Researcher: The target is a DUF3887 domain-containing protein from Flavobacteriales, possibly just one domain of it, and the binder is an antibody Fv.

Target sequence: MKTSIKILALMLMMITSCDMNTRLTTTELTEQVQEHILEKWEELYSEEELDEVELKSFILVHKSDNEYSGVLETIEYGEEYSYTVSVIYDGEYFSWEILY

Starting heavy and light chains: VH: EVQLQQSGPELVKPGASVKISCKASGYTFTGAFMNWVKQSHGKNLEWIGLIIPSSGYTRYNQKFKGKATLTVDKSSRTAYMELLSLTSEDSAVYYCARQRPAIPGLDVWGAGTTVTVSS VL: DIQMTQTTSSLSASLGDRVTISCRASQDIRNVLHWYQQKPDGTVNLLIFYTSSRASGVPSRFSGSGSGTDYSLTISNLEQEDIATYFCQQTFTYPATFGGGTKLEIK

Folding the sequences together gives this model.
Amino acid sequence: MKTSIKILALMLMMITSCDMNTRLTTTELTEQVQEHILEKWEELYSEEELDEVELKSFILVHKSDNEYSGVLETIEYGEEYSYTVSVIYDGEYFSWEILY
Amino acid sequence: EVQLQQSGPELVKPGASVKISCKASGYTFTGAFMNWVKQSHGKNLEWIGLIIPSSGYTRYNQKFKGKATLTVDKSSRTAYMELLSLTSEDSAVYYCARQRPAIPGLDVWGAGTTVTVSS
Amino acid sequence: DIQMTQTTSSLSASLGDRVTISCRASQDIRNVLHWYQQKPDGTVNLLIFYTSSRASGVPSRFSGSGSGTDYSLTISNLEQEDIATYFCQQTFTYPATFGGGTKLEIK
């Protein structure tokens, strides 16, 4: 069952498809990072543990060069949280890190 | 500020039981999970289990099934762990520790409750 | 159960040094590895979660790295307050398991 190499966090992701021919836009990168975060939650937690956890929003801003800064907002068992997320993207691979 | 206040030290006889408390403050009690950790001989850490206060759902390390029972009282924002049929192997420091649902890791720990089992 | 091994049980270093504490898992844990600091008075703090993400208020001199089965915590520019025992923990597979700890002393 282990989906091994397809998504590698820390969040370094190896991309091996034809879409490696063009650099993702900030909007496209946001969607990819958000999907990766959600997949990680599903890998780490049971359905019971995620029952009342919701990703409310995720926004990236391009800082410079390969650096992006993001804000992840969640609702976790009725509580609202906001996390800063650091994203590095070199046009081929990305990684993300939650700054807690 | 987030705090977990644990009950004081326990000196108990073999075969007895003990119930340790962990009172939460500074956050919404039902908005996070409560974990329990055993520390033996001042070094070895073992995860006992967790409880989700909103639902009462529990998950245990199989090693502690039948030994530990986790409960909560939402009105007092207190988590409890009861240890049954105590032996000298149960002498340890027991910690409660908070887990945010979306962030792994135990981000706030209580000060620990020392349980000493002696004849 | 996943066994977590910290082969160095104690380590001695000087103020200002850079030290690395190793942690090895008995199988791939997909970077779901956390580091805790236990001070001499028993106080436990989360330092690093998800291999390299720093917890709130943790100084930048603490960093984590690794993948697969091999992980490490690096402390640069050691300070007196860094005297503690450091534990790794995996939460990839239940039951969550801890390493045996590495006691750091400043000489």
């Amino acid at each position: 069952m282990k989906t091994s190499i397809k998504i590698l966090a820390l969040m370094l992701m190896m991309i091996t498809s034809c879409d490696m021919n063009t650099r993702l836009t900030t909007t496209e990168l946001t969607e990819q990072v958000q999907e990766h975060i959600l997949e990680k939650w599903e890998e780490l937690y049971s359905e019971e543990e995620l029952d009342e956890v919701e990703l409310k929003s995720f926004i990236l801003v391009h800082k410079s060069d390969n650096e992006y800064s993001g804000v992840l907002e969640t609702i976790e068992y009725g509580e609202e949280y906001s996390y800063t997320v650091s994203v590095i993207y070199d046009g081929e691979y990305f990684s993300w890190e939650i700054l807690y | 500020e987030v705090q977990l206040q644990q009950s004081g030290p326990e000196l108990v006889k073999p075969g007895a039981s003990v119930k340790i408390s962990c009172k939460a403050s500074g956050y919404t009690f039902t908005g996070a999970f409560m974990n329990w950790v055993k520390q033996s001989h001042g070094k070895n850490l073992e995860w006992i289990g967790l409880i989700i206060p909103s639902s009462g759902y529990t998950r245990y390390n199989q090693k502690f099934k039948g030994k530990a029972t986790l409960t909560v009282d939402k009105s007092s924002r207190t988590a409890y762990m009861e240890l049954l049929s105590l032996t000298s192997e149960d002498s340890a420091v027991y910690y409660c520790a908070r887990q945010r649902p979306a962030i792994p890791g135990l981000d706030v720990w209580g000060a620990g409750t020392t349980v000493t089992v002696s004849s | 159960d996943i066994q977590m091994t910290q082969t160095t049980s104690s380590l001695s270093a000087s103020l200002g040094d850079r030290v690395t504490i190793s942690c090895r898992a008995s199988q791939d844990i997909r970077n779901v590895l956390h580091w805790y600091q236990q001070k001499p008075d028993g106080t436990v703090n989360l330092l690093i979660f998800y291999t390299s993400s720093r917890a709130s208020g943790v100084p930048s001199r603490f960093s984590g790295s690794g993948s697969g089965t091999d992980y490490s915590l690096t402390i640069s520019n050691l300070e007196q307050e860094d005297i503690a025992t450091y534990f790794c923990q995996q939460t990839f597979t239940y039951p969550a398991t801890f390493g045996g700890g590495t006691k750091l002393e400043i000489k």

What is the site like?

Modeller: It is acidic and aromatic. The target presents K40, W41, E43, L44, E48 and E49 on helices, E76, E79, Y81, Y83, E97 and I98 on strands, and Y45, Y77 and Y100 on loops. Numbering is sequential along each chain, not by an antibody scheme. All structures and binding effects here are predictions, and experiments might disagree.

Researcher: What does light N31K do, in CDR-L1?

Modeller: N31 has no stable contact with the target, and predicted affinity is essentially unchanged. Lysine finds no partner either, so the added charge appears to go unused.

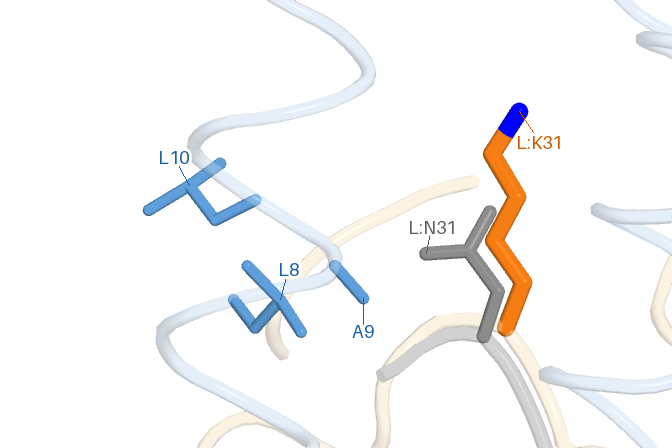
Light N31K near target L8, A9 and L10, with the old side chain gray, the new one orange and target residues blue. Dashes in these pictures mark polar contacts in a single prediction; the text follows the consensus of the predictions, so the two can differ.

Researcher: And heavy Y57F + light S52G?

Modeller: Heavy Y57 in CDR-H2 rests against target E48, while light S52 in CDR-L2 grazes target E97. The mutant ranks level with the parent sequence. Both replacements keep those contacts, suggesting that neither hydroxyl matters much in this setting.

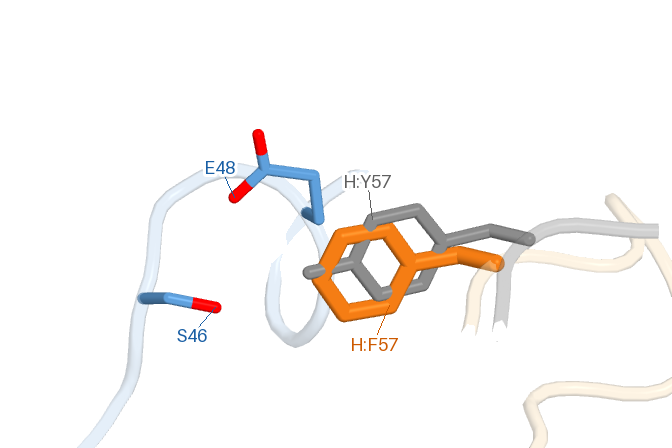
Heavy Y57F beside target S46 and E48.

Researcher: What about heavy R100T + P104F, in CDR-H3?

Modeller: R100 forms a salt bridge with target E76, lies against Y81 and Y83, and hydrogen-bonds to Y83. P104 only brushes target L44 and Y45. The pair is predicted to impair binding, and no reliable pose emerges. Threonine lacks arginine's reach and charge, a plausible cause, though the mutations are not separated.

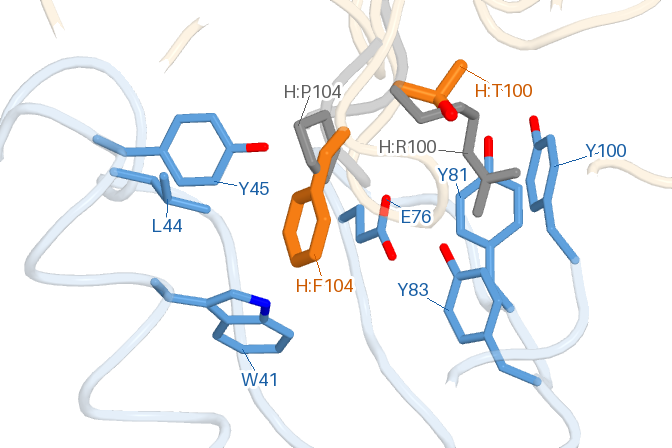
Heavy R100T + P104F laid onto the parent's pose, with target L44, Y45, E76, Y81 and Y83.

Researcher: How does light R30Y + S53N + Y94T fare?

Modeller: R30 pairs with target E43, S53 skims E97 and I98, and Y94 in CDR-L3 packs against and hydrogen-bonds to E49. There is no clear predicted change. The pose shifts and the bonds to E43 and E49 disappear, but light N53 meets target Y100 and heavy S54 hydrogen-bonds to target E52, perhaps compensating.

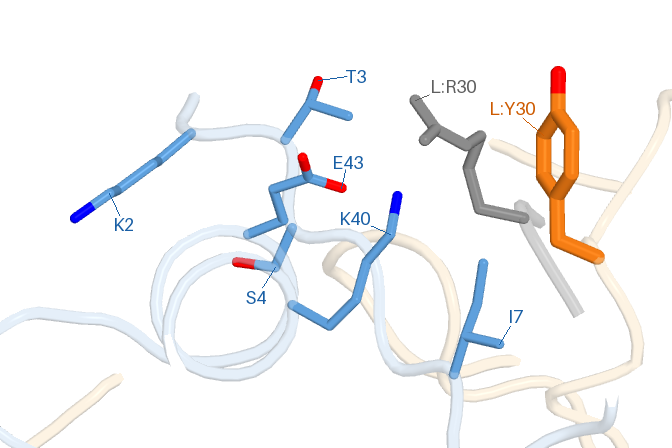
Light R30Y with target K2, K40 and E43.

Researcher: What happens with heavy G31S + heavy L50K + light Y94V?

Modeller: Heavy G31 in CDR-H1 lies just at the edge of target E76, Y77 and Y81. Heavy L50 in CDR-H2 scarcely reaches target E49, which light Y94 holds. The result is a large predicted gain, and this becomes the parent sequence.

Heavy K50 now forms a salt bridge with E49, while light V94 lets go. Heavy S31 touches target E79 and hydrogen-bonds to Y81. Lysine probably suits a carboxylate better than leucine does, but the credit belongs to the set.

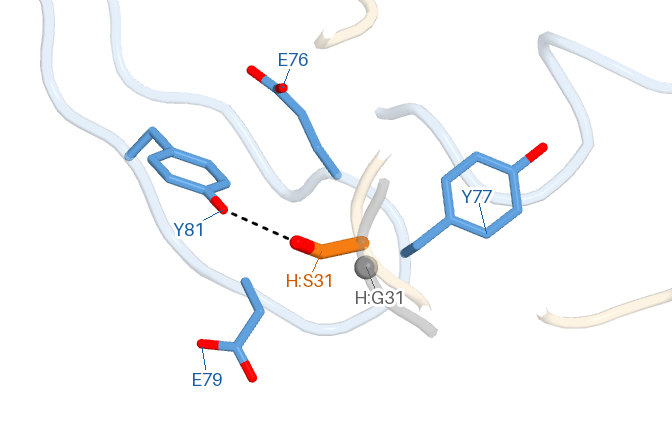
Heavy G31S among target E76, Y77, E79 and Y81.

Researcher: From there, heavy S31D + light F92H?

Modeller: Heavy S31 has those contacts with target E79 and Y81, and light F92 in CDR-L3 hardly meets target E43. Predicted affinity falls sharply, with no dependable pose. Aspartate beside target E76 and E79 may be repelled, although the histidine could also contribute.

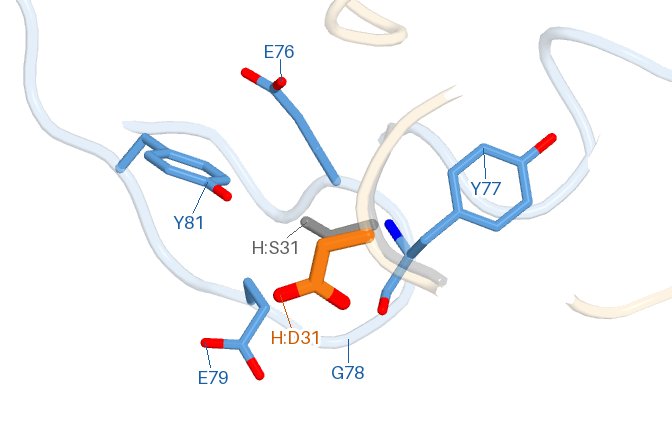
Heavy S31D laid onto the parent's pose, near target E76, Y77, E79 and Y81.

Researcher: What comes of light F49I + Y50D?

Modeller: Framework residue F49 sits against target I98 and Y100. In this parent, Y50 of CDR-L2 hydrogen-bonds to target K40 and packs against K40 and W96. The mutant ranks higher and is carried forward.

The pose shifts: light I49 keeps target Y100, D50 only grazes K40 and Y100, and heavy A102 settles against target W41, while heavy S31 loses its hydrogen bond. Smaller side chains may let the Fv seat differently, and aspartate complements K40, but the contacts don't establish a cause.

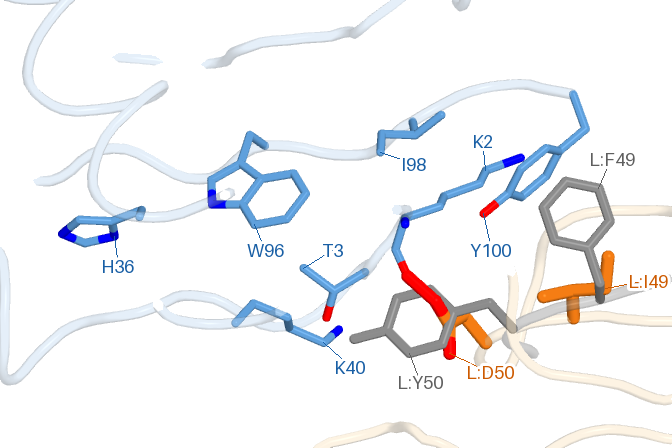
Light F49I + Y50D with target K40, W96, I98 and Y100.

Researcher: And heavy F33L + A102L + P104F?

Modeller: F33 in CDR-H1 contacts target E49 and Y77. In CDR-H3, A102 contacts target W41 and E76, and P104 skims Y45 and Y100. Predicted binding stays about the same. L102 additionally reaches target Y45 and V53, and F104 covers L44 and Y45, but L33 gives up E49. The changes may cancel.

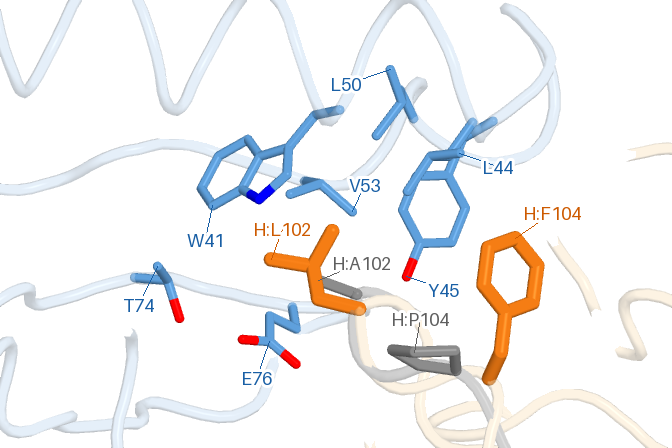
Heavy A102L + P104F with target W41, L44, Y45, V53 and E76.

Researcher: What about light S53W alone?

Modeller: S53 in CDR-L2 lies against target Y100. The mutation brings a predicted loss. Tryptophan keeps Y100 and adds target E97, so the contacts don't explain it. Possibly the bulky ring fits this polar spot poorly.

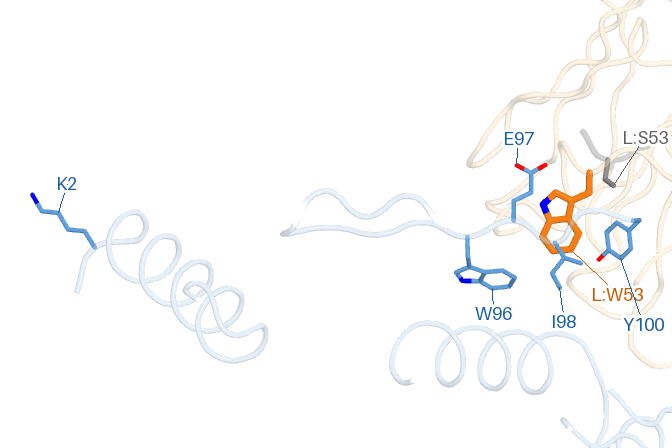
Light S53W beside target W96, E97, I98 and Y100.

Researcher: How about heavy T28V + F33Y + Y57W?

Modeller: T28 in CDR-H1 hydrogen-bonds to target E79, F33 contacts E49 and Y77, and Y57 contacts E48. This mutant ranks far lower. V28 still touches E79 but cannot hydrogen-bond through its side chain. Y33 adds a hydrogen bond to the E49 backbone, and W57 extends to E49. Crowding around that glutamate is conceivable, but nothing here clearly accounts for so large a drop.

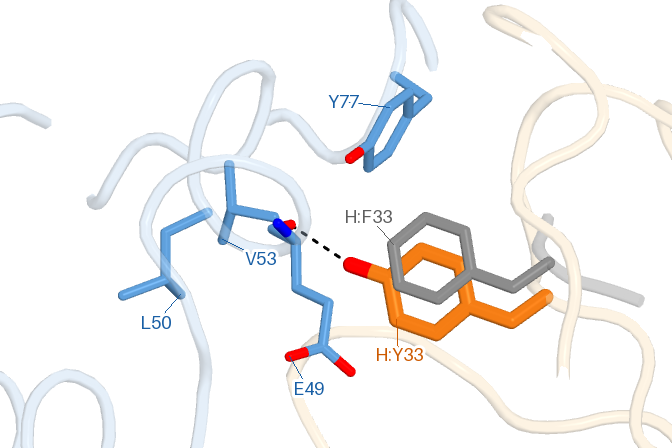
Heavy F33Y with target E49, V53 and Y77.

Researcher: What does heavy I103V do?

Modeller: I103 in CDR-H3 packs against target Y83 and Y100. Trimming it is predicted to improve binding, making this the parent sequence. Valine keeps both tyrosines, and neighbouring heavy P104 now rests on target Y100 too. One carbon fewer may let the loop sit closer.

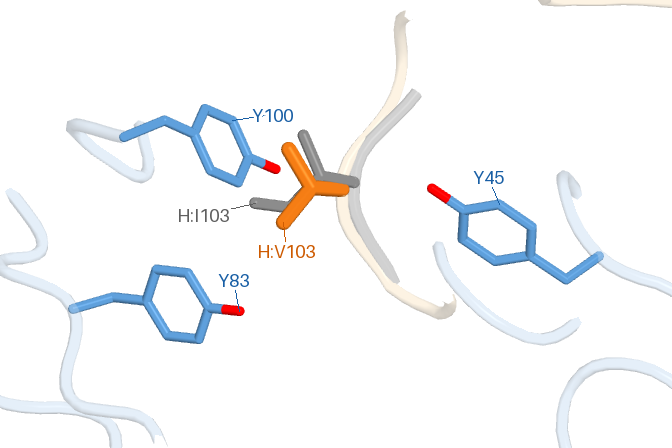
Heavy I103V with target Y45, Y83 and Y100.

Researcher: And heavy R100Q + light R30P + light T91S?

Modeller: Heavy R100 still engages target E76, Y81 and Y83. Light R30 pairs with target E43, and light T91 in CDR-L3 brushes L44. The predicted loss is large, and the pose is too uncertain to read. Both arginines lose their charge, and proline may distort CDR-L1. Since an earlier mutant tolerates losing light R30, heavy R100 is the stronger suspect, without being isolated.

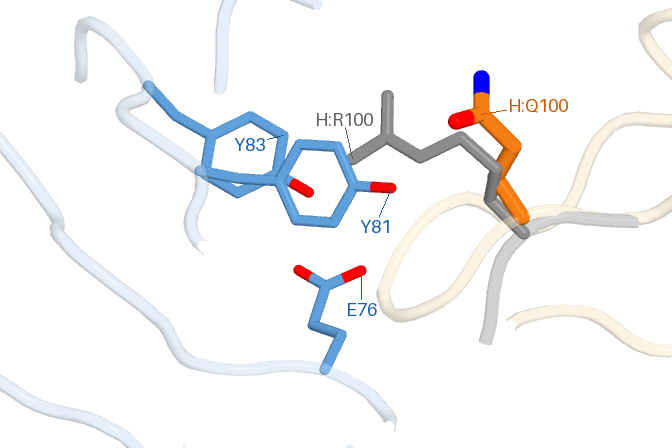
Heavy R100Q laid onto the parent's pose, with target E76, Y81 and Y83.

Researcher: What about heavy V103I + light S52A?

Modeller: Heavy V103 contacts target Y83 and Y100, and light S52 now hydrogen-bonds to target E97. Predicted affinity falls. Isoleucine keeps the tyrosines, but heavy P104 leaves Y100, and alanine cannot bond to E97. That fits the preference for valine and leaves the serine's share uncertain.

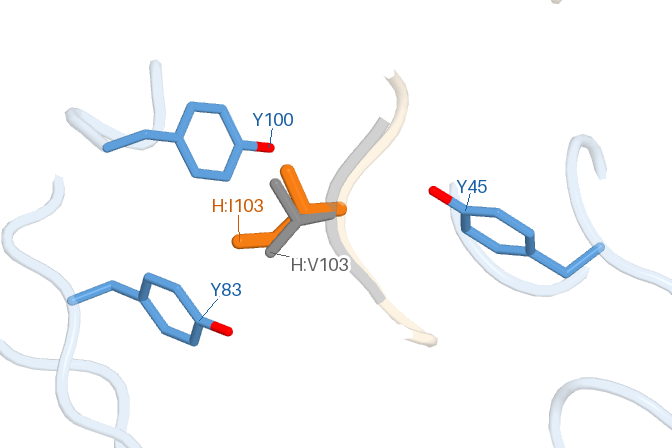
Heavy V103I with target Y45, Y83 and Y100.

Researcher: How does heavy T30L + heavy P101D + light D50G fare?

Modeller: Heavy T30 in CDR-H1 grazes target Y77, and heavy P101 in CDR-H3 rests on E76 and Y77. In the current parent, light D50 forms a salt bridge with target K40 and touches Y100. The mutant ranks much lower and has no trustworthy pose. Placing an acid beside E76, freeing the loop from proline and removing the K40 pairing could each hurt.

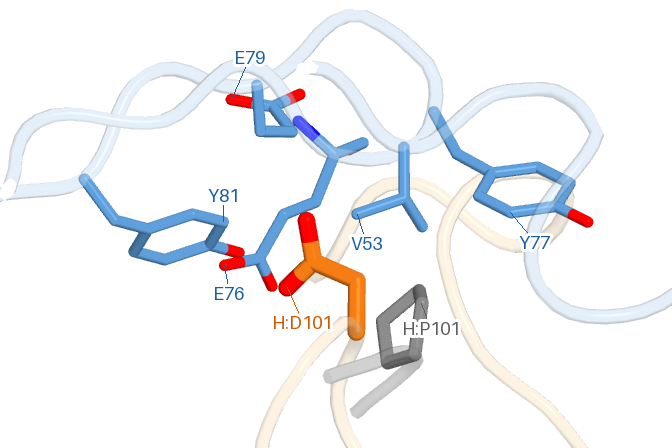
Heavy P101D laid onto the parent's pose, near target E76, Y77, E79 and Y81.

Researcher: And light D50Y by itself?

Modeller: It replaces the aspartate that holds target K40 and Y100, and the outcome is a large predicted loss. Tyrosine lies against target L44 instead. Light S52 loses its hydrogen bond to target E97, light S53 loses one to the target Y100 backbone, and heavy P104 leaves Y100. Aspartate is therefore favored over tyrosine here, probably for both its charge and the seating it allows.

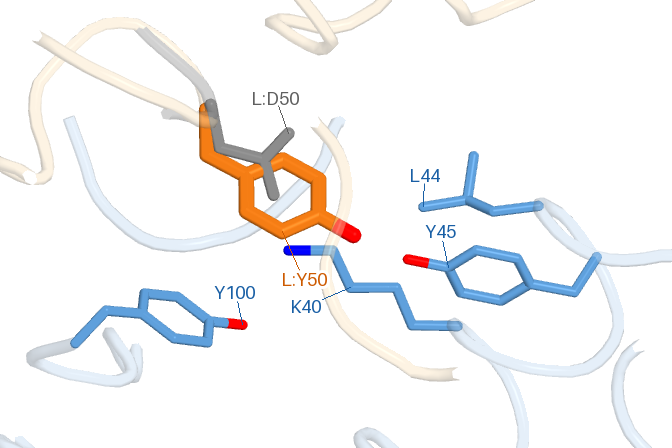
Light D50Y with target K40, L44, Y45 and Y100, the old binder laid onto the new pose.

Researcher: Which design is best overall?

Modeller: The one carrying heavy G31S + L50K + I103V and light F49I + Y50D + Y94V. It shows a large predicted gain over the start, with a confidently modelled interface.

Final sequences: VH: EVQLQQSGPELVKPGASVKISCKASGYTFTSAFMNWVKQSHGKNLEWIGKIIPSSGYTRYNQKFKGKATLTVDKSSRTAYMELLSLTSEDSAVYYCARQRPAVPGLDVWGAGTTVTVSS VL: DIQMTQTTSSLSASLGDRVTISCRASQDIRNVLHWYQQKPDGTVNLLIIDTSSRASGVPSRFSGSGSGTDYSLTISNLEQEDIATYFCQQTFTVPATFGGGTKLEIK

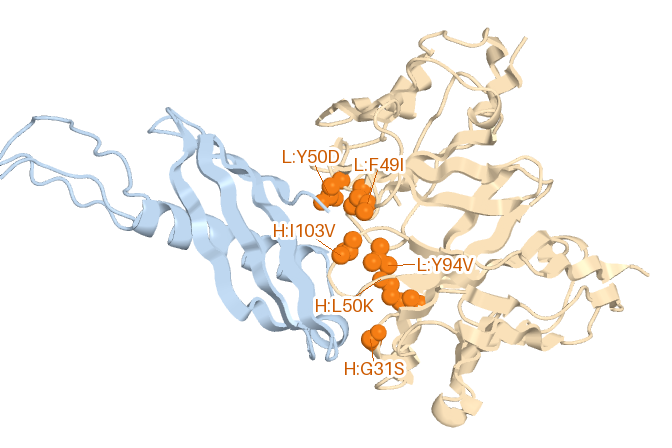
The final complex, with the target pale blue, the binder pale orange and side chains that differ from the start as orange spheres.

Researcher: So what does this target want from a binder?

Modeller: The predictions favor well-placed opposite charges: heavy K50 at target E49, heavy R100 at target E76, and light D50 at target K40. Light R30 pairs with target E43 but seems more dispensable.

They also favor close nonpolar packing, with heavy F33, I52 and P101 on target Y77, heavy A102 on target W41, and heavy V103, heavy P104 and light I49 around target Y100. Small polar side chains suit heavy 31 and light 52 and 53.

Avoid tyrosine at light 50, tryptophan at light 53 and isoleucine at heavy 103, each disfavored in a single-mutation comparison. On evidence from combined mutations only, avoid removing heavy R100 or putting acids at heavy 31 or 101. Extra bulk and added contacts do not by themselves raise predicted affinity.